Engineer: The target is an HPt domain-containing protein from Bacteria candidate phyla, possibly just one domain of it.

Target sequence: MDYDLSSLEELFGKDSDDFKDILKSFIVDYDQRYPLLEKAVKERDFEQISKLAHAFKSVVGNFNLQELIEISKKIEYFGKNRILNDEESTLDALFIQFSEKIKDFRKYIENRYDLK

Starting binder: SMLSAAELLERLREKAREKAVREGRSEEEMEEYLRRNFGPLMKWLEARAEAERRRARGEDPDAEQ

Predicted structure:
């Protein structure tokens, strides 16, 4: 998945500490929320699924990650409506897609911007 | 040490103002640029900054989120 952070890069400069701190803020937020969402999905805690998916939708919206925004909306909808399966998807399948893509983005920004 | 959400929000606005001055843009044009390019990010940083302020006051950081 190709990522486009050019607006931030143009404003701050690719190597600026301020830009890297914005990205590190995402990583801190991710490290705290991701395990909670994973646990909520495993335990079928629909209230926490809805709450955490909503939060992730906002977080990935910061970086215009359209595919992740869409997946987060679906997980949120499943949580709000206590849905395990419907004709087109399951909660577990949605979370697997979310997990793969959010981990890819996290790895991408760490490598591309040399975040230590 | 990493900047706080409030500090990052201020740095984002500062950079946008510097850009606007360089390009001869008005304050209204600067605010539109920020909204168009960084609206979601600013909202996220604002929420985090409010949570930080509530925590510093000994309140529930998520009460108004």
């Amino acid at each position: 998945m190709d990522y486009d952070l050019s607006s931030l890069e143009e404003l701050f400069g690719k190597d600026s500490d301020d830009f890297k701190d914005i990205l590190k803020s995402f990583i801190v937020d991710y490290d705290q929320r991701y395990p909670l969402l994973e646990k909520a999905v495993k335990e079928r805690d629909f209230e926490q699924i809805s709450k955490l998916a909503h939060a992730f939708k906002s977080v990935v919206g910061n970086f215009n990650l359209q595919e992740l925004i869409e997946i987060s909306k679906k997980i949120e909808y499943f949580g709000k409506n206590r849905i395990l399966n419907d004709e087109e998807s399951t909660l577990d399948a949605l979370f697997i897609q979310f997990s793969e893509k959010i981990k890819d983005f996290r790895k991408y920004i760490e490598n591309r911007y040399d975040l230590k | 040490s990493m900047l706080s959400a409030a500090e990052l929000l201020e740095r984002l606005r500062e950079k946008a103002r510097e850009k606007a001055v360089r390009e001869g843009r008005s304050e209204e044009e600067m605010e539109e640029y920020l909204r168009r390019n960084f609206g979601p990010l600013m909202k996220w940083l604002e929420a985090r900054a409010e949570a930080e302020r509530r925590r510093a006051r000994g309140e529930d950081p998520d009460a108004e989120q």

Analyst: All structures and outcomes here are model predictions, with no experimental testing behind them.

Engineer: What does Y33F+F38A+L41Y do? In the binder's second helix, Tyr33 touches target Leu11, Phe38 target Ser7, Leu8 and Leu11, and Leu41 target Ile22 and Asn62.

Analyst: The design is far less likely to bind, by the model, and has no reliable placement. Losing Phe38's ring may uncover the target's leucines, though any of the substitutions could contribute. The start remains the running best.

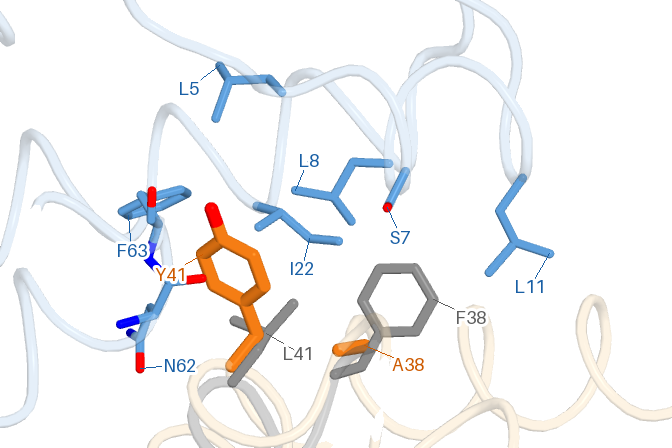
L41Y and F38A overlaid on the earlier pose near target Leu8, Leu11 and Ile22, with old side chains gray, new ones orange and target residues blue. Dashes in these pictures mark polar contacts in a single prediction; some don't hold up in repeat predictions, and the text doesn't count them.

Engineer: And A16L+F38I+W44F? Ala16, in the first helix, grazes target Leu11, Phe38 covers the leucines, and Trp44, in the second, lies against target Ser25, Phe26, Asp29, Val59 and Asn62.

Analyst: It is predicted to be strongly deleterious, with no dependable pose. Shrinking both aromatic residues probably sacrifices too much packing.

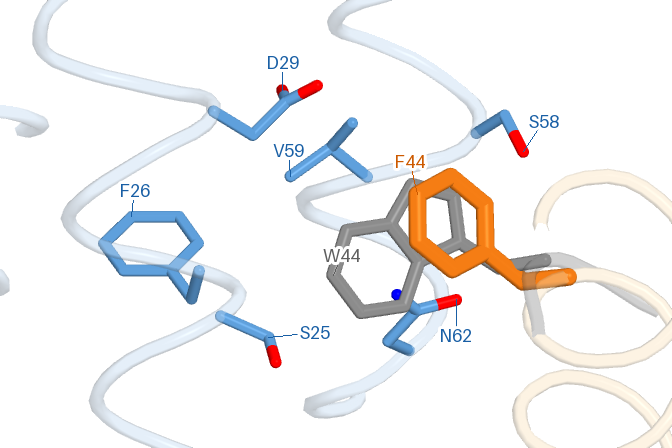
W44F overlaid on the earlier pose near target Phe26 and Val59.

Engineer: What about R25W+N37S+E46R? Only Asn37 has a steady contact, a hydrogen bond to target Ser7.

Analyst: The change is predicted to be neutral and is not kept. None of the new residues holds a contact, so that bond seems dispensable.

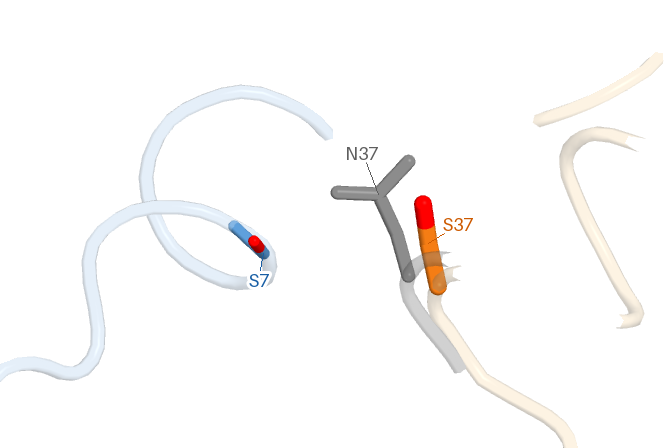
N37S beside target Ser7.

Engineer: Next is L8N+P40H+W44T. Binder Leu8 rests on target Asp21 and Ile22, Pro40 brushes target Gly61 and Asn62, and Trp44 covers the Phe26 patch.

Analyst: Binding is predicted to be much weaker. His40 and Thr44 hydrogen-bond to target Asn62, but Asn8 hardly reaches its partners, and binder Arg48 sits near the like-charged target Arg33. Polar bonds apparently cannot replace the lost hydrophobic surface.

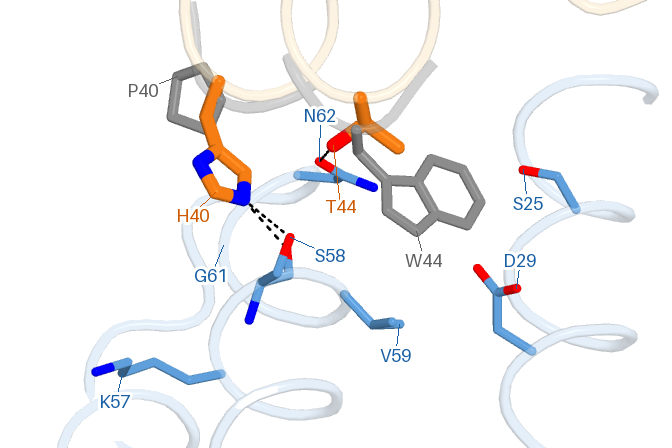
W44T and P40H near target Ser58, Val59 and Asn62.

Engineer: How does E46R+A63L+E64P fare? None of these, in the second helix and C-terminal tail, has a steady target contact.

Analyst: This design is more likely to bind, by the model, and becomes the running best. Leu63 packs against target Gln32 and Arg33, and Pro64's backbone hydrogen-bonds to Arg33. Arg46 makes no lasting contact, so the newly anchored tail is the likelier cause.

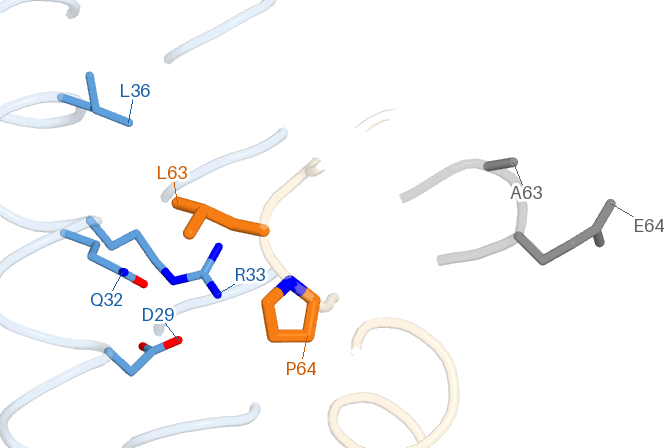
A63L and E64P near target Gln32 and Arg33, with the old binder overlaid on the new pose.

Engineer: From there, M2Y+P40S+L63Q? Met2, near the N-terminus, touches target Asp21 and Lys24, Pro40 skims Asn62, and Leu63 holds Gln32 and Arg33.

Analyst: It is predicted to bind far more weakly. Ser40 hydrogen-bonds to target Asn62, but Tyr2 keeps only Lys24, Gln63 lets go, and Pro64's bond disappears. Both ends of the binder seem to loosen.

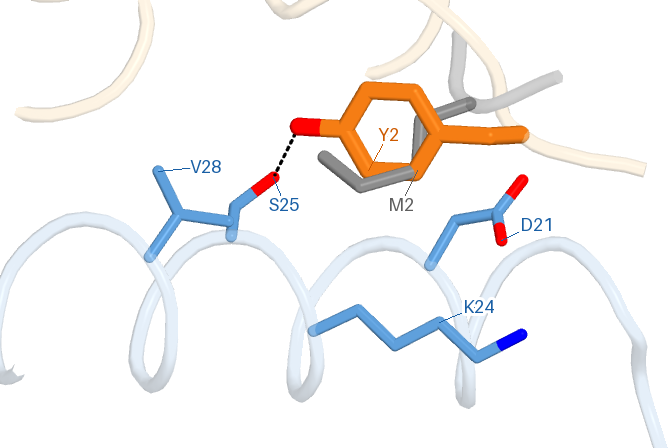
M2Y near target Asp21 and Lys24.

Engineer: And M30L+R36E+Q65D? Met30 and Arg36 have no steady partners, while terminal Gln65 grazes target Ala55 and Ser58.

Analyst: Predicted binding is about the same, so the running best stands. Asp65 only brushes target Lys51 and Ala55, and binder Leu41 picks up target Leu8. The substituted positions are probably too peripheral to matter.

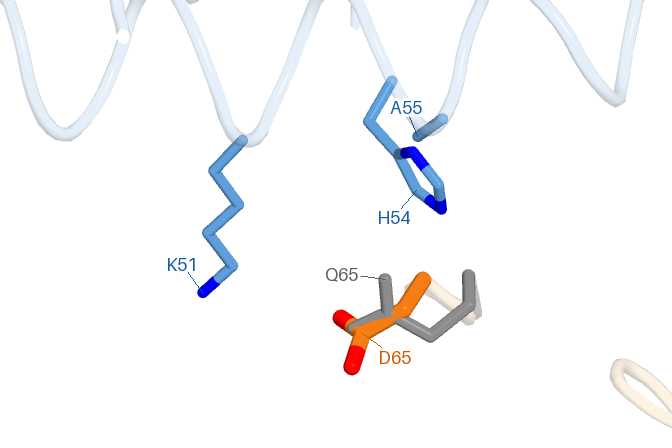
Q65D near target Lys51 and Ala55.

Engineer: What of Y33R+F38Y+P40A? Phe38 sits on target Ser7, Leu8 and Leu11, with Tyr33 lightly touching Ser7 and Leu11, and Pro40 Gly61 and Asn62.

Analyst: The model rates it less likely to bind. Tyr38 keeps the leucines and hydrogen-bonds to target Ser7, Arg33 of the binder makes no steady contact, and Ala40 stays marginal. The contacts do not clearly explain the loss.

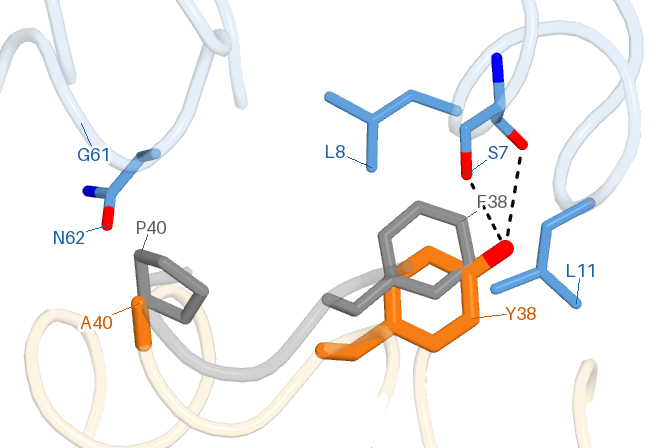
F38Y and P40A near target Ser7, Leu11 and Asn62.

Engineer: Then L3K+R11V+F38W? Leu3's backbone bonds to target Asp21, Arg11 forms a salt bridge with target Asp18, and Phe38 covers Ser7 and the leucines.

Analyst: Predicted to bind more tightly, this becomes the running best. Lys3 takes over the Asp18 bridge and keeps the backbone bond, Val11 packs against target Phe12 and Asp18, and Trp38 covers both leucines. Binder Leu41 gains a backbone bond to Asn62, Trp44 reaches Phe63, and Leu45 replaces Leu41 on Ile22. Adding hydrophobic packing while preserving the charge pair plausibly helps, but no substitution can take sole credit.

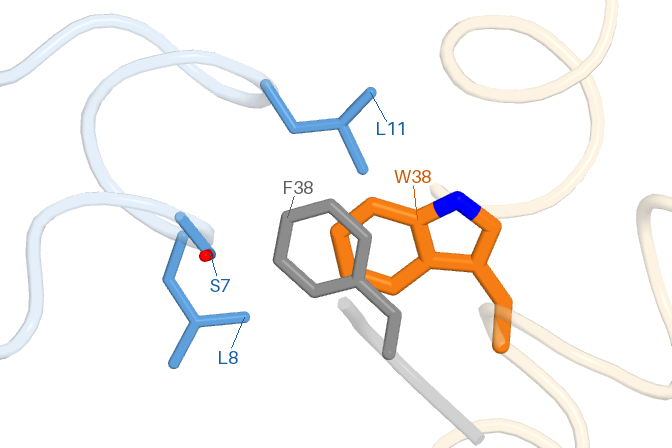
F38W beside target Ser7, Leu8 and Leu11.

Engineer: On that background, K3L+L45W+L63P? Lys3 pairs with target Asp18, Leu45 touches target Ile22, and Leu63 target Gln32, Arg33 and Leu36.

Analyst: A strongly deleterious effect is predicted, and the pose is uncertain. Lost charge, crowding at position 45 or a stiffened tail could each be responsible.

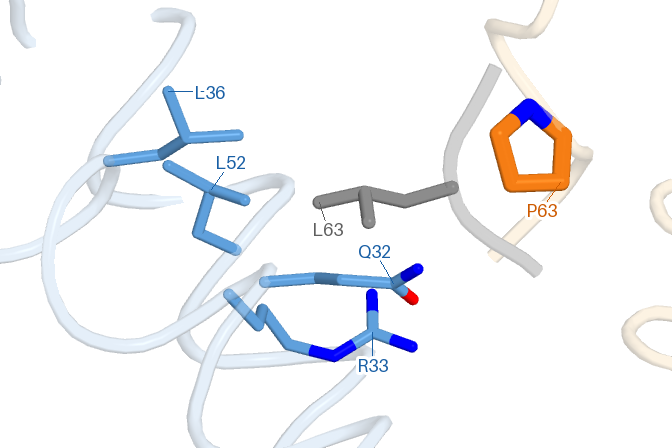
L63P overlaid on the earlier pose near target Gln32, Arg33 and Leu36.

Engineer: How about L8M+V11A+W38F? Binder Leu8 contacts target Asp21 and Ile22, Val11 target Phe12 and Asp18, and Trp38 the leucines.

Analyst: Predicted binding weakens. Met8 adds target Ser25 and Phe38 adds Ser7, but Ala11 loses Phe12, and binder Trp44 leaves Phe26 and Phe63. Poorer coverage of these target rings may be the cost.

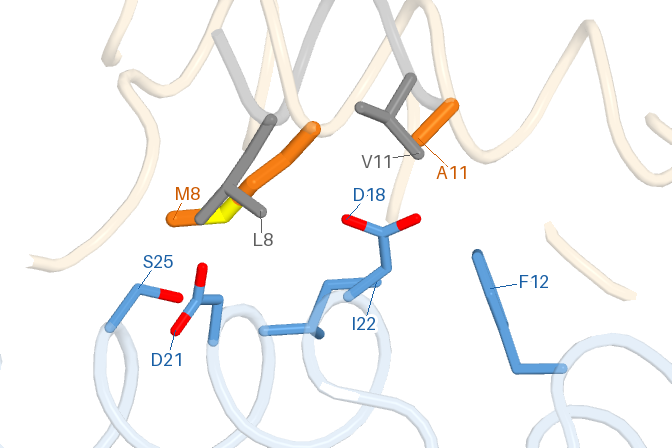
L8M and V11A near target Phe12, Asp18 and Ile22.

Engineer: And S1Q+L12I+P40G? Leu12 packs against target Phe12, while Ser1 and Pro40 just brush target Asp21 and Asn62, respectively.

Analyst: It is predicted to be neutral and is not carried forward. Gln1 stays marginal, Ile12 touches target Leu11 and Phe12, and Gly40's backbone bonds to Asn62. Binder Lys19 and Arg48 lose some packing, perhaps cancelling the gains.

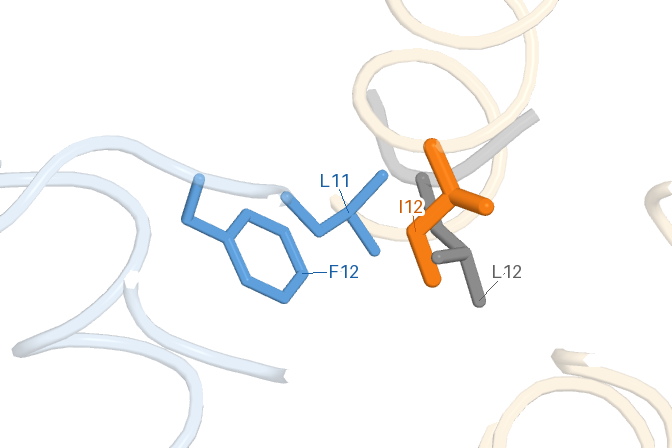
L12I beside target Leu11 and Phe12.

Engineer: What does M2Y+L8H+L63A do? Met2 lies on target Asp21, Lys24 and Ser25, binder Leu8 on Asp21 and Ile22, and Leu63 on Gln32, Arg33 and Leu36.

Analyst: By the model, binding becomes much less likely, and no trustworthy pose emerges. Disturbing the first helix and both ends together probably removes too much support.

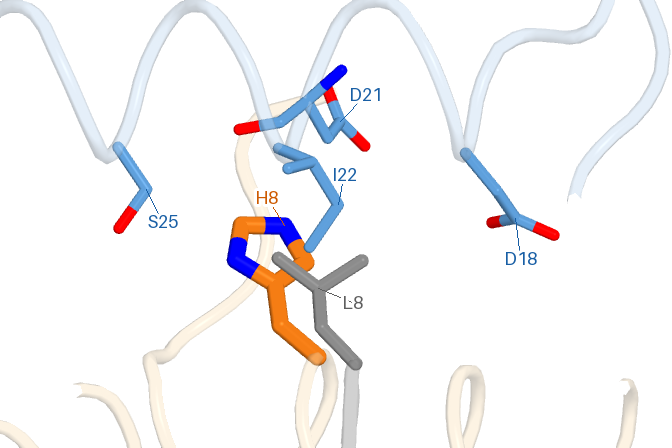
L8H near target Asp21 and Ile22.

Engineer: And M2L+L45I+R55K? Met2 spans target Asp21, Lys24 and Ser25, Leu45 meets target Ile22, and Arg55 grazes target Gln32.

Analyst: The design is predicted to bind much more weakly. Leu2 misses Ser25, Ile45 scarcely reaches Ile22, Lys55 has no steady partner, and binder Lys19 and Arg48 lose packing. The substitutions are conservative, which suggests that side-chain shape matters.

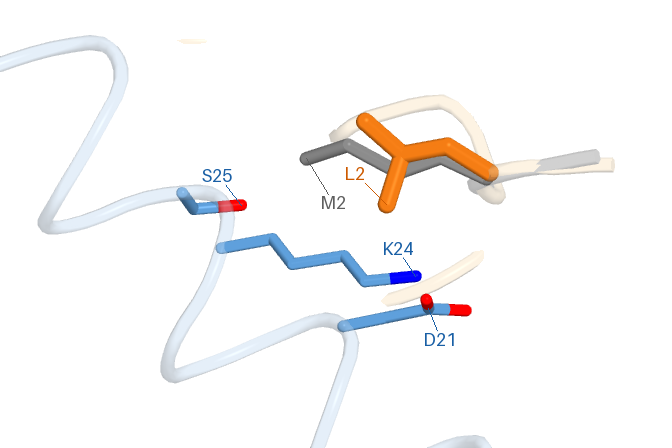
M2L near target Asp21, Lys24 and Ser25.

Engineer: What about K3H+L8W+L41H? Lys3 holds target Asp18 and Asp21, binder Leu8 touches Asp21 and Ile22, and Leu41 packs and bonds with target Asn62.

Analyst: It is predicted to be deleterious. The pose changes: Trp8 contacts target Leu8, Phe12, Ile22 and Asn62, His3 bonds to Asn62, and His41 to Gly61. Tryptophan may be too bulky for the original arrangement, and the Asp18 bridge is gone.

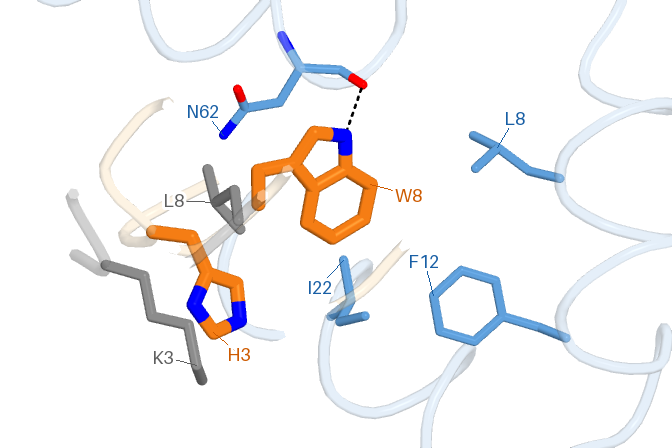
L8W and K3H near target Phe12, Ile22 and Asn62, with the old binder overlaid on the new pose.

Engineer: Then L8E+P40A+L41M? Binder Leu8 sits on target Asp21 and Ile22, while Pro40 grazes and Leu41 holds target Asn62.

Analyst: The model finds it far less likely to bind and cannot place it confidently. Glu8 would put a negative charge beside acidic Asp21 and nonpolar Ile22, a plausible cause.

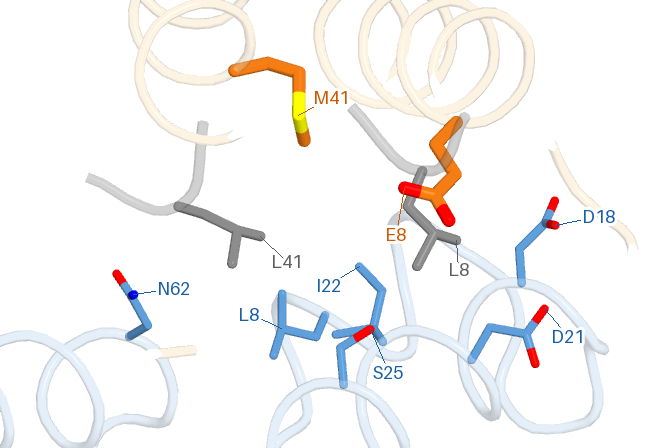
L8E and L41M overlaid on the earlier pose near target Asp21, Ile22 and Asn62.

Engineer: How does M2D+L8H+Q65W do? Met2 and binder Leu8 share target Asp21, also touching Lys24 and Ile22 respectively, and Gln65 brushes target Arg33 and Ala55.

Analyst: Much weaker binding is predicted. Asp2 disengages, His8 hydrogen-bonds to target Asp18 but leaves Ile22, and Trp65 stays peripheral. Binder Ser1 replaces Lys3 in bonding to Asp21. Again, polar contacts seem a poor exchange for nonpolar packing.

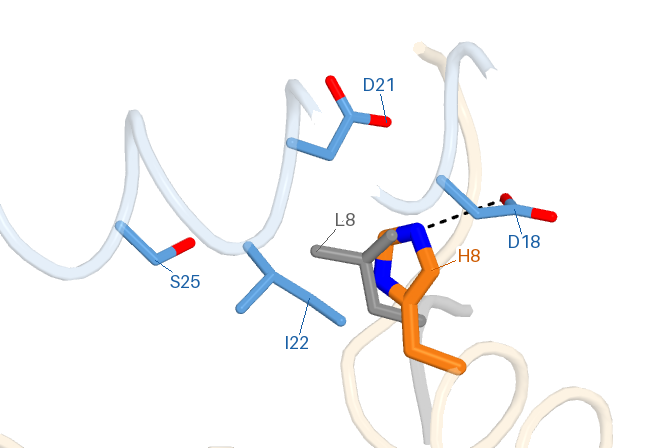
L8H near target Asp18, Asp21 and Ile22.

Engineer: And K3L+W38F+P64A? Lys3 bridges to target Asp18, Trp38 covers the leucines, and Pro64's backbone bonds to target Arg33.

Analyst: This is predicted to be highly deleterious. Leu3 keeps only the Asp21 backbone bond, Phe38 adds Ser7, and Ala64 moves to target Lys51 and Leu52. Losing both the bridge and the tail's bond may explain it.

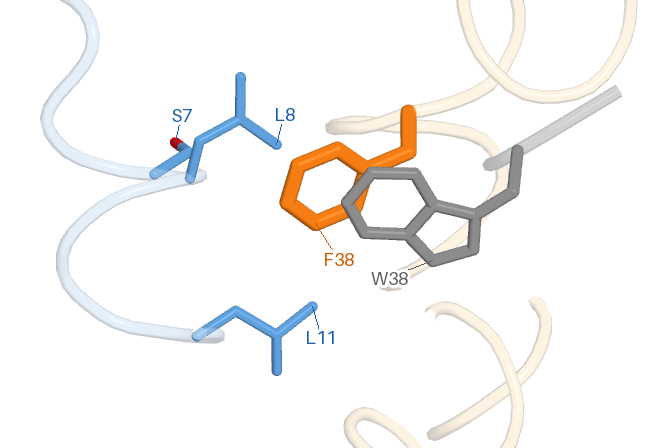
W38F near target Ser7, Leu8 and Leu11.

Engineer: What of W38F+R48K+L63M? Trp38 lies on the leucines, Arg48 bridges to target Asp29 and hydrogen-bonds to Gln32, and Leu63 packs around target Arg33.

Analyst: It is predicted to bind more weakly. Phe38 keeps the leucines, but Lys48 only grazes Ser25 and Asp29, Met63 detaches, and Pro64's bond goes. Lysine probably cannot reproduce arginine's spread of hydrogen bonds. As with every W38F design, binder Trp44 loses target Phe63.

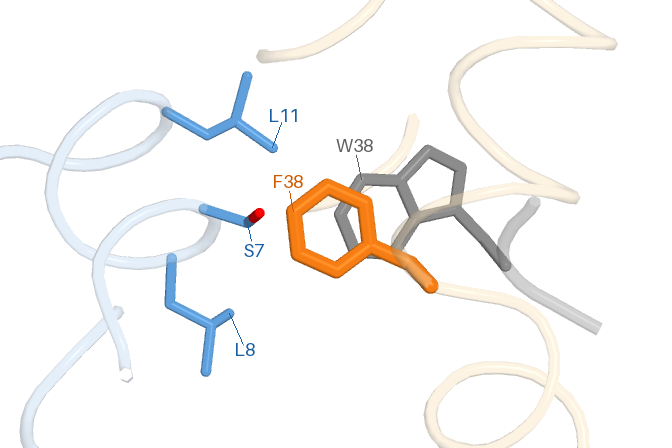
W38F beside target Ser7, Leu8 and Leu11.

Engineer: Which design is best overall?

Analyst: The one combining E46R+A63L+E64P with L3K+R11V+F38W. It has a confident modelled interface and is far more likely to bind than the start, by the model.

Final binder: SMKSAAELLEVLREKAREKAVREGRSEEEMEEYLRRNWGPLMKWLRARAEAERRRARGEDPDLPQ

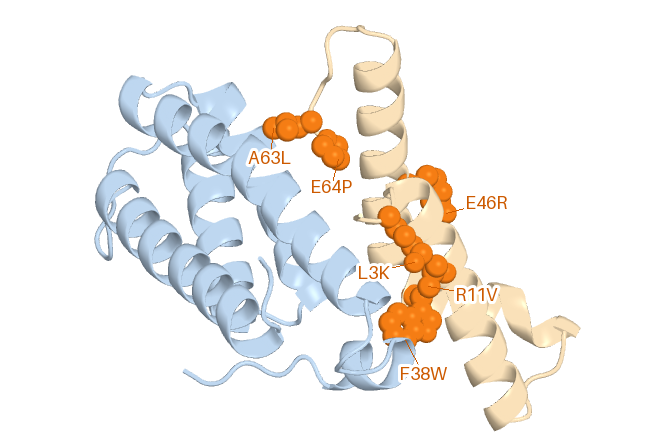
The whole final complex, with the target pale blue, the binder pale orange and side chains that differ from the start as orange spheres.

Engineer: So what does this target want from a binder?

Analyst: The predictions favor a hydrophobic core: binder Trp38 over target Leu8 and Leu11, Trp44 against Phe26 and Phe63, leucines at 8 and 45 on Ile22, and aliphatic residues at 11 and 12 on Phe12. Around it, they favor Lys3 and Arg48 paired with target Asp18 and Asp29, Leu41 at Asn62, Met2 along Asp21, Lys24 and Ser25, and Leu63 and Pro64 holding the tail at Arg33.

Because substitutions come in groups, each preference is an inference. The predictions argue against shrinking the tryptophans, putting polar or bulky residues at position 8, replacing Met2 or Leu63, and trading packing or salt bridges for isolated hydrogen bonds.